The target was a GreA/GreB family elongation factor from a Peptococcaceae bacterium, possibly a single domain of the protein.

Target sequence: MKKLSISIHAFESILESLVKLEEERDLILEYYVDPNDRARISQLIEKYIETIDLFLGIVEREDTWDKKLPLVTLDCEVEVEDILTQVRQKLRLVNATDEIKHGDVSIFSAPGNALLLKKTGSIVELELPAGKKKYRITGINAII

The binder was a nanobody of 112 residues, starting from this sequence: EVQLVESGGGLVQAGGSLRLSCVASGITIAGDQMAWYRQPPGNERDWVATILYKSTYYADSVKGRFTVSRDNAKNTLYLQMNSLEPEDTATYYCWDLDHQIWGQGTLVTVSS

The site combined a loop spanning target A96 to H102, a strand at D104 to S106, the turn into A110 and P111, and patches around Y31 and P129. Initially the binder's CDR2 lay against the loop, its Q33 hydrogen-bonded to the strand's backbone, and its CDR3 reached toward P111 and P129. Both chains are numbered sequentially, without an antibody numbering scheme.

All structures and binding outcomes here were computed predictions, not measurements. Each mutant was built on, and compared with, the template, meaning the best design up to that point.

## Mutant 1: T28A, Y57W

Judged against the template, T28A with Y57W conferred greatly diminished predicted binding. In CDR1, threonine and alanine alike only grazed target D34 and D37. In CDR2, tryptophan covered the same target residues as tyrosine: I100, K101 and H102. Such similar contacts did not explain the drop.

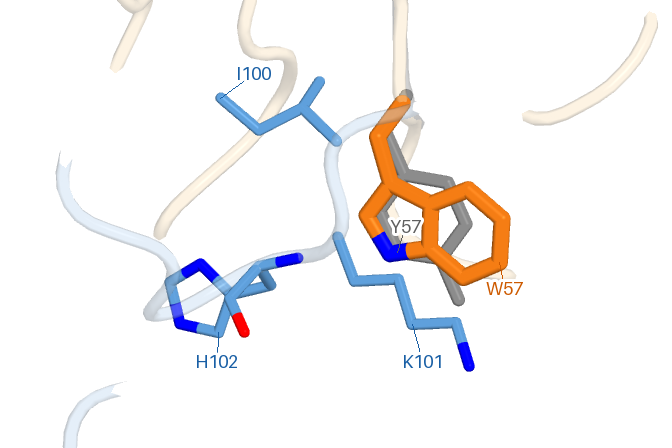
Y57W beside target I100, K101 and H102, with the old side chain gray, the new one orange and target residues blue. In every panel, a dashed line is a polar contact in that particular model; only those that persist from model to model count as bonds in the text.

## Mutant 2: T50V, Y53I, L97M

With T50V, Y53I and L97M, the modelled complex seemed far more loosely bound. In the template, binder T50 touched target I100, Y53 met target Y31, and L97 in CDR3 rested against target V105, S109 and P111. The mutant could not be placed reliably, so no individual edit could be blamed.

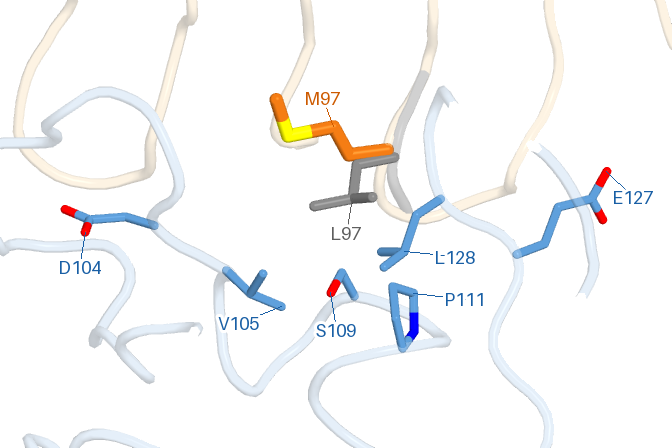
L97M, laid onto the earlier design's pose, near target V105, S109 and P111.

## Mutant 3: Q100G

For Q100G in CDR3, predicted binding improved. The glutamine had lain against target A110, P111 and E127 and hydrogen-bonded to the E127 backbone, whereas glycine merely brushed E127. Fewer contacts could not themselves explain the gain, but shedding the side chain may have relieved crowding or let CDR3 bend more easily. Q100G entered the template.

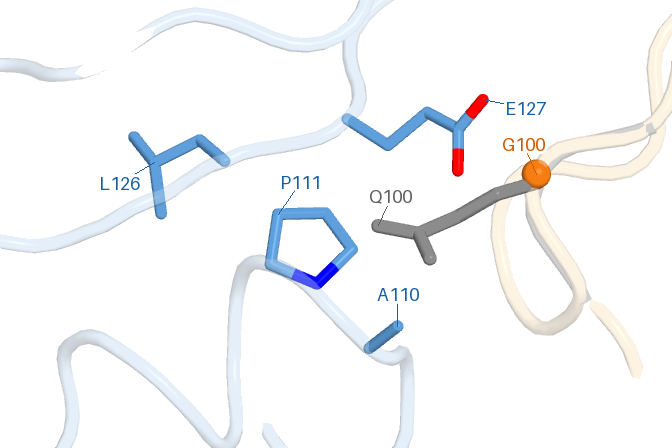
Q100G beside target A110, P111 and E127.

## Mutant 4: Q33S, Y53N

Q33S and Y53N were predicted to make the binder hold the target far worse. Binder Q33 had hydrogen-bonded to the backbone of target D104 and S106, while Y53 leaned on target Y31 and A96. No dependable pose emerged. Serine may have been too short to reach the strand, or asparagine too polar for the Y31 patch.

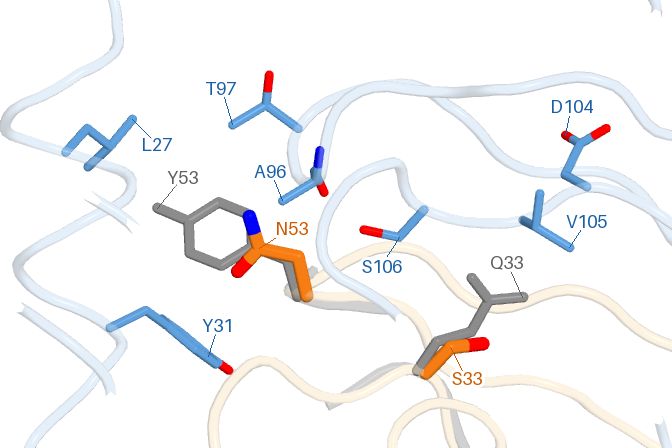
Y53N and Q33S, laid onto the earlier design's pose, near target Y31, A96, D104 and S106.

## Mutant 5: L52N, D98N

The L52N, D98N mutant showed essentially unchanged predicted binding. Binder L52 had nestled among target A96, I100 and S106; asparagine kept I100 and hydrogen-bonded to the target N95 backbone. Binder N98 stayed against target S109, but the backbone bond with target A110 passed to binder L97, which lost its side-chain packing. Binder H99 gained a bond to target D37. These exchanges apparently balanced, and the template stood.

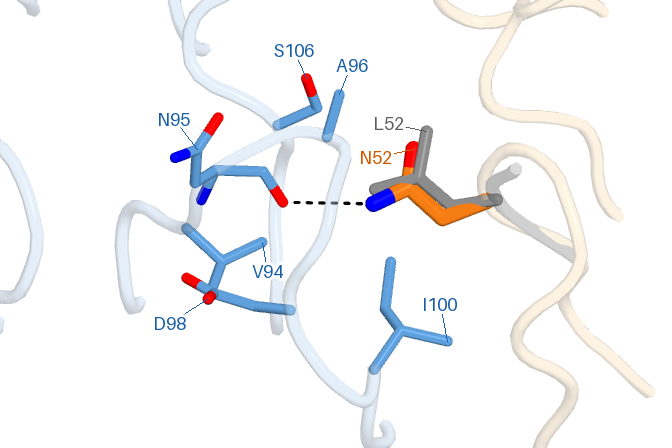
L52N among target N95, A96, I100 and S106.

## Mutant 6: Y53L, L97N

Under Y53L and L97N, predicted binding deteriorated. Leucine at binder 53 preserved the contacts with target Y31 and A96. Asparagine at binder 97 kept target P111 but lost V105 and S109. A polar amide on this largely nonpolar patch was the likelier cause, though the edits were not separated.

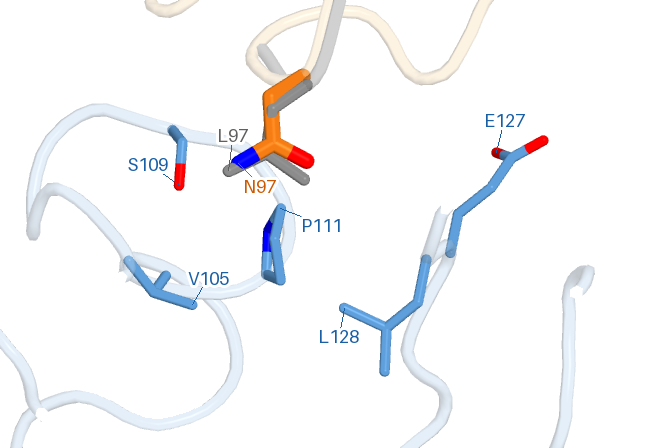
L97N near target V105, S109 and P111.

## Mutant 7: G31L, L52P

Relative to the template, G31L with L52P conferred much weaker predicted binding. Leucine at binder 31 spread over target I28, Y31, Y32, A96 and T97, but glycine's backbone bond to target Y32 disappeared. Proline at binder 52 retained only target I100, and nearby S55 lost its bond to that residue's backbone. Proline may have distorted CDR2, or the added bulk may have displaced CDR1.

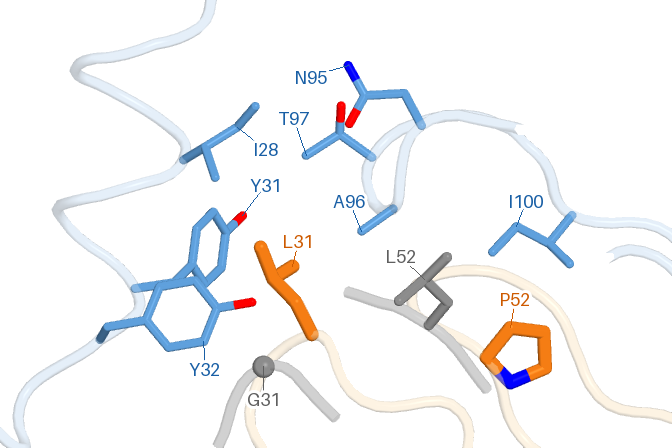
G31L and L52P near target Y31, Y32, A96 and I100.

## Mutant 8: L52F, D98L

With L52F and D98L, the predicted complex seemed more loosely bound. Phenylalanine exchanged target I100 for Y31, while the new leucine left target S109 and A110 for Y32 and D37. The pose shifted, breaking hydrogen bonds from binder G31, Q33 and S55 and bringing binder D32 near the like-charged target D37. The greasier side chains seemed to have been accommodated at the expense of polar anchors.

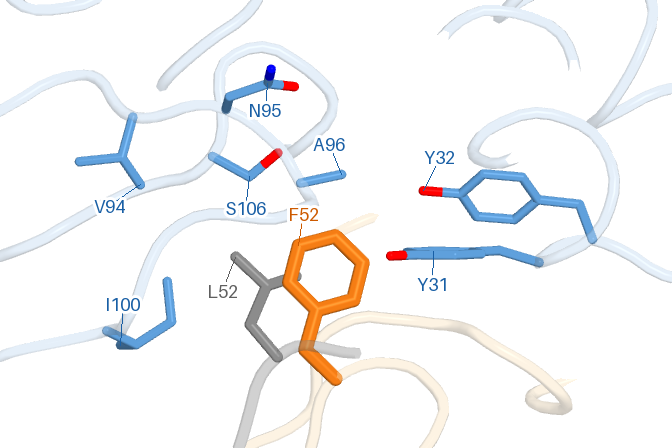
L52F among target Y31, A96, I100 and S106.

## Mutant 9: G31N, Y57D, L97N

For G31N, Y57D and L97N together, predicted binding worsened. Binder N31 touched target Y31 and Y32 and bonded to the Y31 backbone. Binder D57 gave up target I100 but kept K101 and bonded to the H102 backbone. Binder N97 only skimmed the patch leucine had occupied. This echoed mutant 6 and again cast suspicion on L97N, without isolating it.

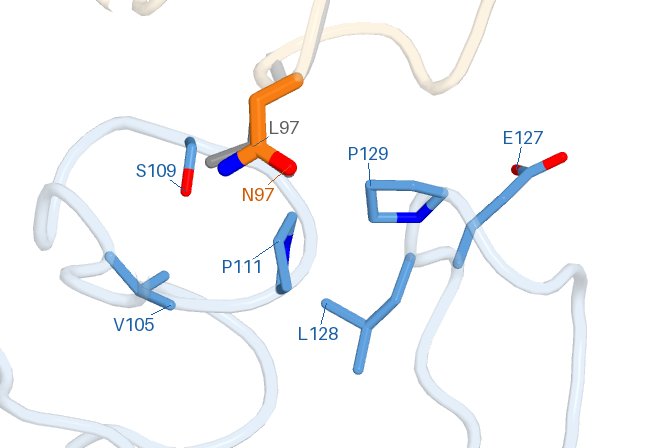
L97N near target V105, S109, P111 and P129.

## Mutant 10: D98N

D98N alone was predicted to make the binder hold the target about as well as before. Asparagine remained against target S109, although the backbone bond with target A110 was lost. Neither that bond nor the negative charge appeared essential, and the edit was not kept.

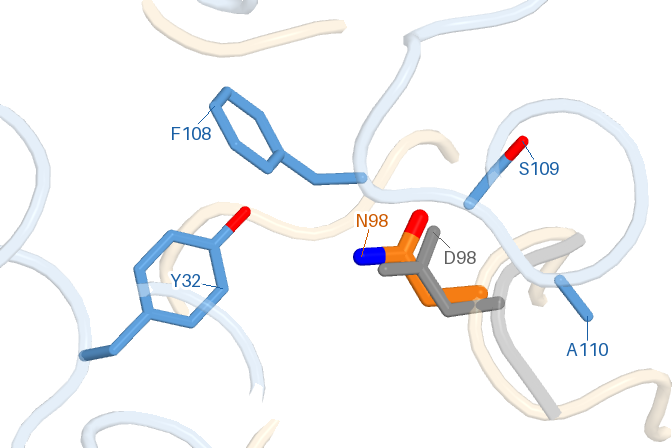
D98N beside target S109 and A110.

## Mutant 11: L52H

The L52H mutant showed reduced predicted binding. Histidine kept target A96 and I100 but lost S106, and binder L97 traded its packing for a backbone bond with target A110. Similar changes had been tolerated in mutant 5, where asparagine also bonded to the target loop's backbone. Histidine made no such bond, and its ring may have fitted less well.

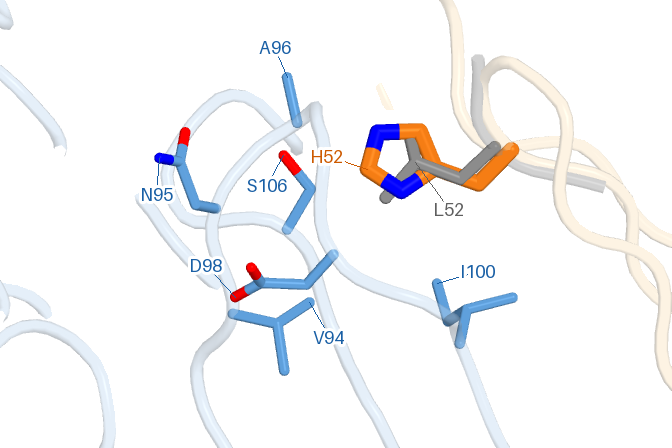
L52H among target A96, I100 and S106.

## Mutant 12: L52N, Y53L, Y57D

Under L52N, Y53L and Y57D, predicted binding improved over the template. Binder N52 kept target I100 and hydrogen-bonded to the backbone of target A96 and D98. Binder L53 retained target Y31 and A96, adding a main-chain bond with A96. Binder D57 lay against target I100 and K101 and bonded to the H102 backbone.

Each edit had appeared before in a mutant that brought no gain. Together they seemed to let CDR2 satisfy the loop's exposed peptide groups while still covering target I100. All three were carried forward.

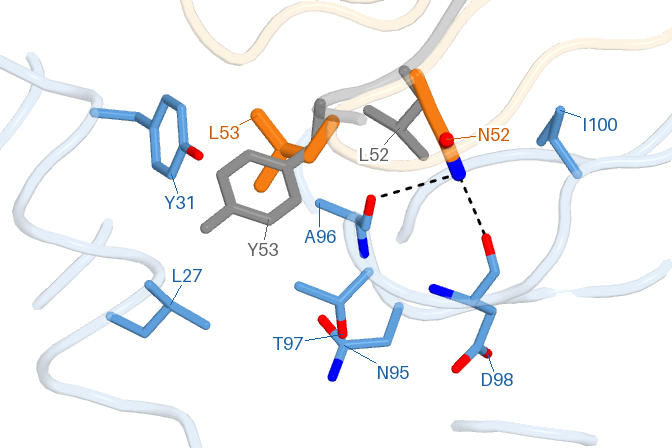
L52N and Y53L beside target Y31, A96, D98 and I100.

## Mutant 13: N52K, T56K, D98T

Against the new template, N52K, T56K and D98T conferred sharply diminished predicted binding. Binder K52 still bonded to the target backbone, now at N95 and D98, and position 56 remained marginal. Binder T98 lost firm contact with target S109 and the bond with A110. Since D98N had lost that bond harmlessly, the S109 contact or the fit of a long lysine at 52 were likelier explanations.

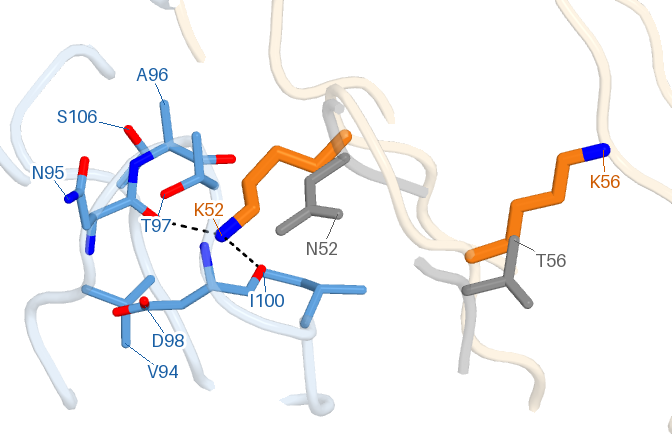
N52K and T56K near target N95, A96, D98 and I100.

## Mutant 14: L53I, D57E, L97F

With L53I, D57E and L97F, the modelled complex seemed about as tightly bound. Isoleucine kept target Y31 and A96 without the main-chain bond, and glutamate preserved the bond to the target H102 backbone. Phenylalanine left leucine's patch for target P129, its backbone bonding with target A110. Keeping each position's chemical character appeared tolerable, but the template stayed.

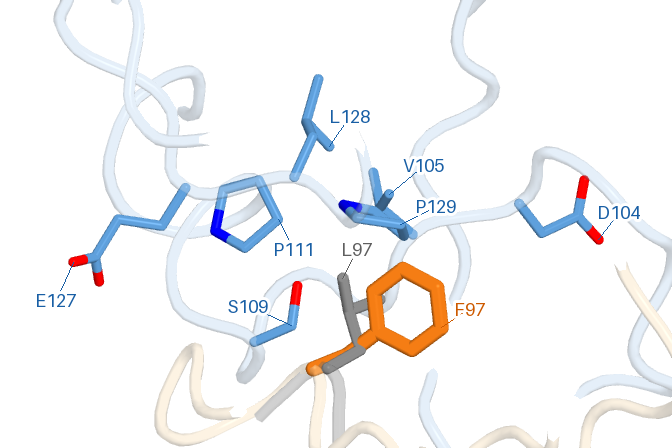
L97F near target V105, P111 and P129.

## Mutant 15: T50D, L53V

For T50D with L53V, predicted binding improved. Binder T50 had by now only grazed target I100 and H102, whereas aspartate pressed against I100. Valine kept target Y31 and exchanged A96 for T97. CDR1 also adjusted: binder T28 met target D34, and binder G31 formed a main-chain bond with target Y31, although binder D32 approached the like-charged target D37. Closer seating may have explained the gain, but neither edit could take sole credit. Both joined the template.

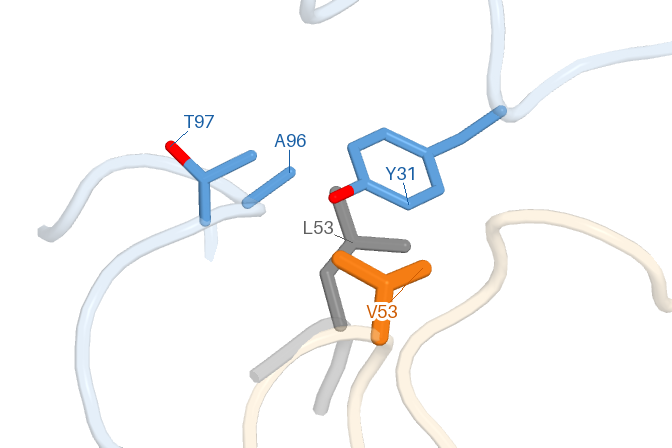
L53V beside target Y31, A96 and T97.

## Mutant 16: D57S

D57S was predicted to make little difference to binding. Serine kept target I100 but lost K101 and the bond to the H102 backbone. Those aspartate contacts therefore seemed dispensable in this template, which cautioned against crediting them for the gain in mutant 12. The template retained D57.

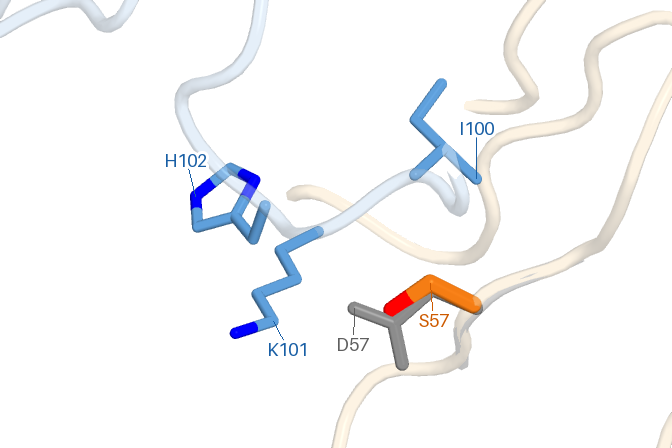
D57S beside target I100, K101 and H102.

## Mutant 17: D32W, D57G

The D32W, D57G mutant showed greatly reduced predicted binding. Tryptophan removed the like-charge pairing with target D37, hydrogen-bonded to it instead, and touched target Y32, I41 and F108. Glycine scarcely reached target I100. Meanwhile binder Q33 lost its bonds to the backbone of target D104 and S106. The bulky ring may have levered Q33 away, though glycine could also have loosened CDR2.

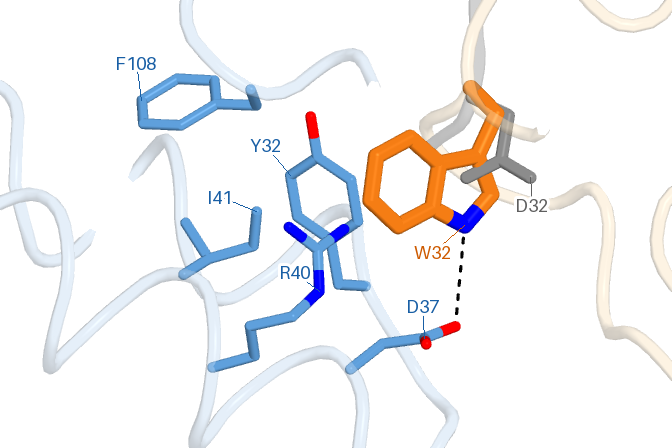
D32W among target Y32, D37, I41 and F108.

## The resulting design

The best design was mutant 15, carrying T50D, L52N, Y53V, Y57D and Q100G. Its predicted binding was far better than that of the start, and its interface was modelled with confidence.

Final sequence: EVQLVESGGGLVQAGGSLRLSCVASGITIAGDQMAWYRQPPGNERDWVADINVKSTDYADSVKGRFTVSRDNAKNTLYLQMNSLEPEDTATYYCWDLDHGIWGQGTLVTVSS

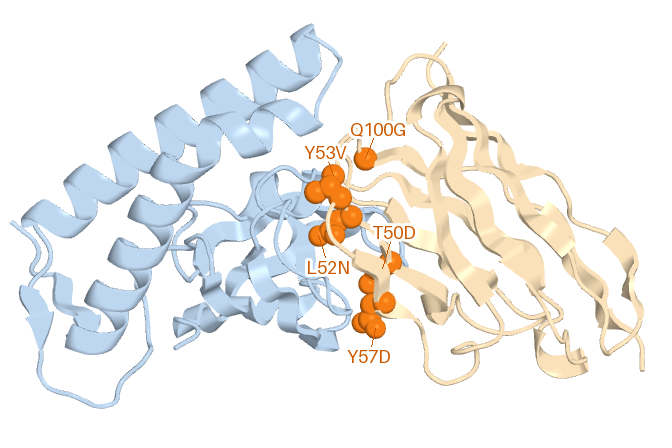
The whole final complex, with the target pale blue, the binder pale orange and side chains that differ from the start as orange spheres.

The predictions favored a binder that surrounded target I100 while hydrogen-bonding to the backbone around it. Binder Q33 reached the D104 and S106 backbone, N52 bonded to that of A96 and D98, and S55 to that of I100, with D50 alongside. Position 53 suited a compact aliphatic side chain against target Y31. Position 57 accepted aspartate or serine, and glutamate in combination.

In CDR3, the predictions favored glycine at 100, the only gain traced to a single edit. Leucine or phenylalanine served at 97, and aspartate or asparagine at 98, beside target S109. Binder W95, Y37 and W102 supplied aromatic cover for target P129, as W47 did for target H102.

Histidine at binder 52 was disfavored on its own. Evidence from combined edits also argued against proline, phenylalanine or lysine there, asparagine at 97, replacing G31, shortening Q33, and tryptophan at 32 or 57. Above all, the predictions discouraged adding bulk where it cost the hydrogen bonds to the target's backbone.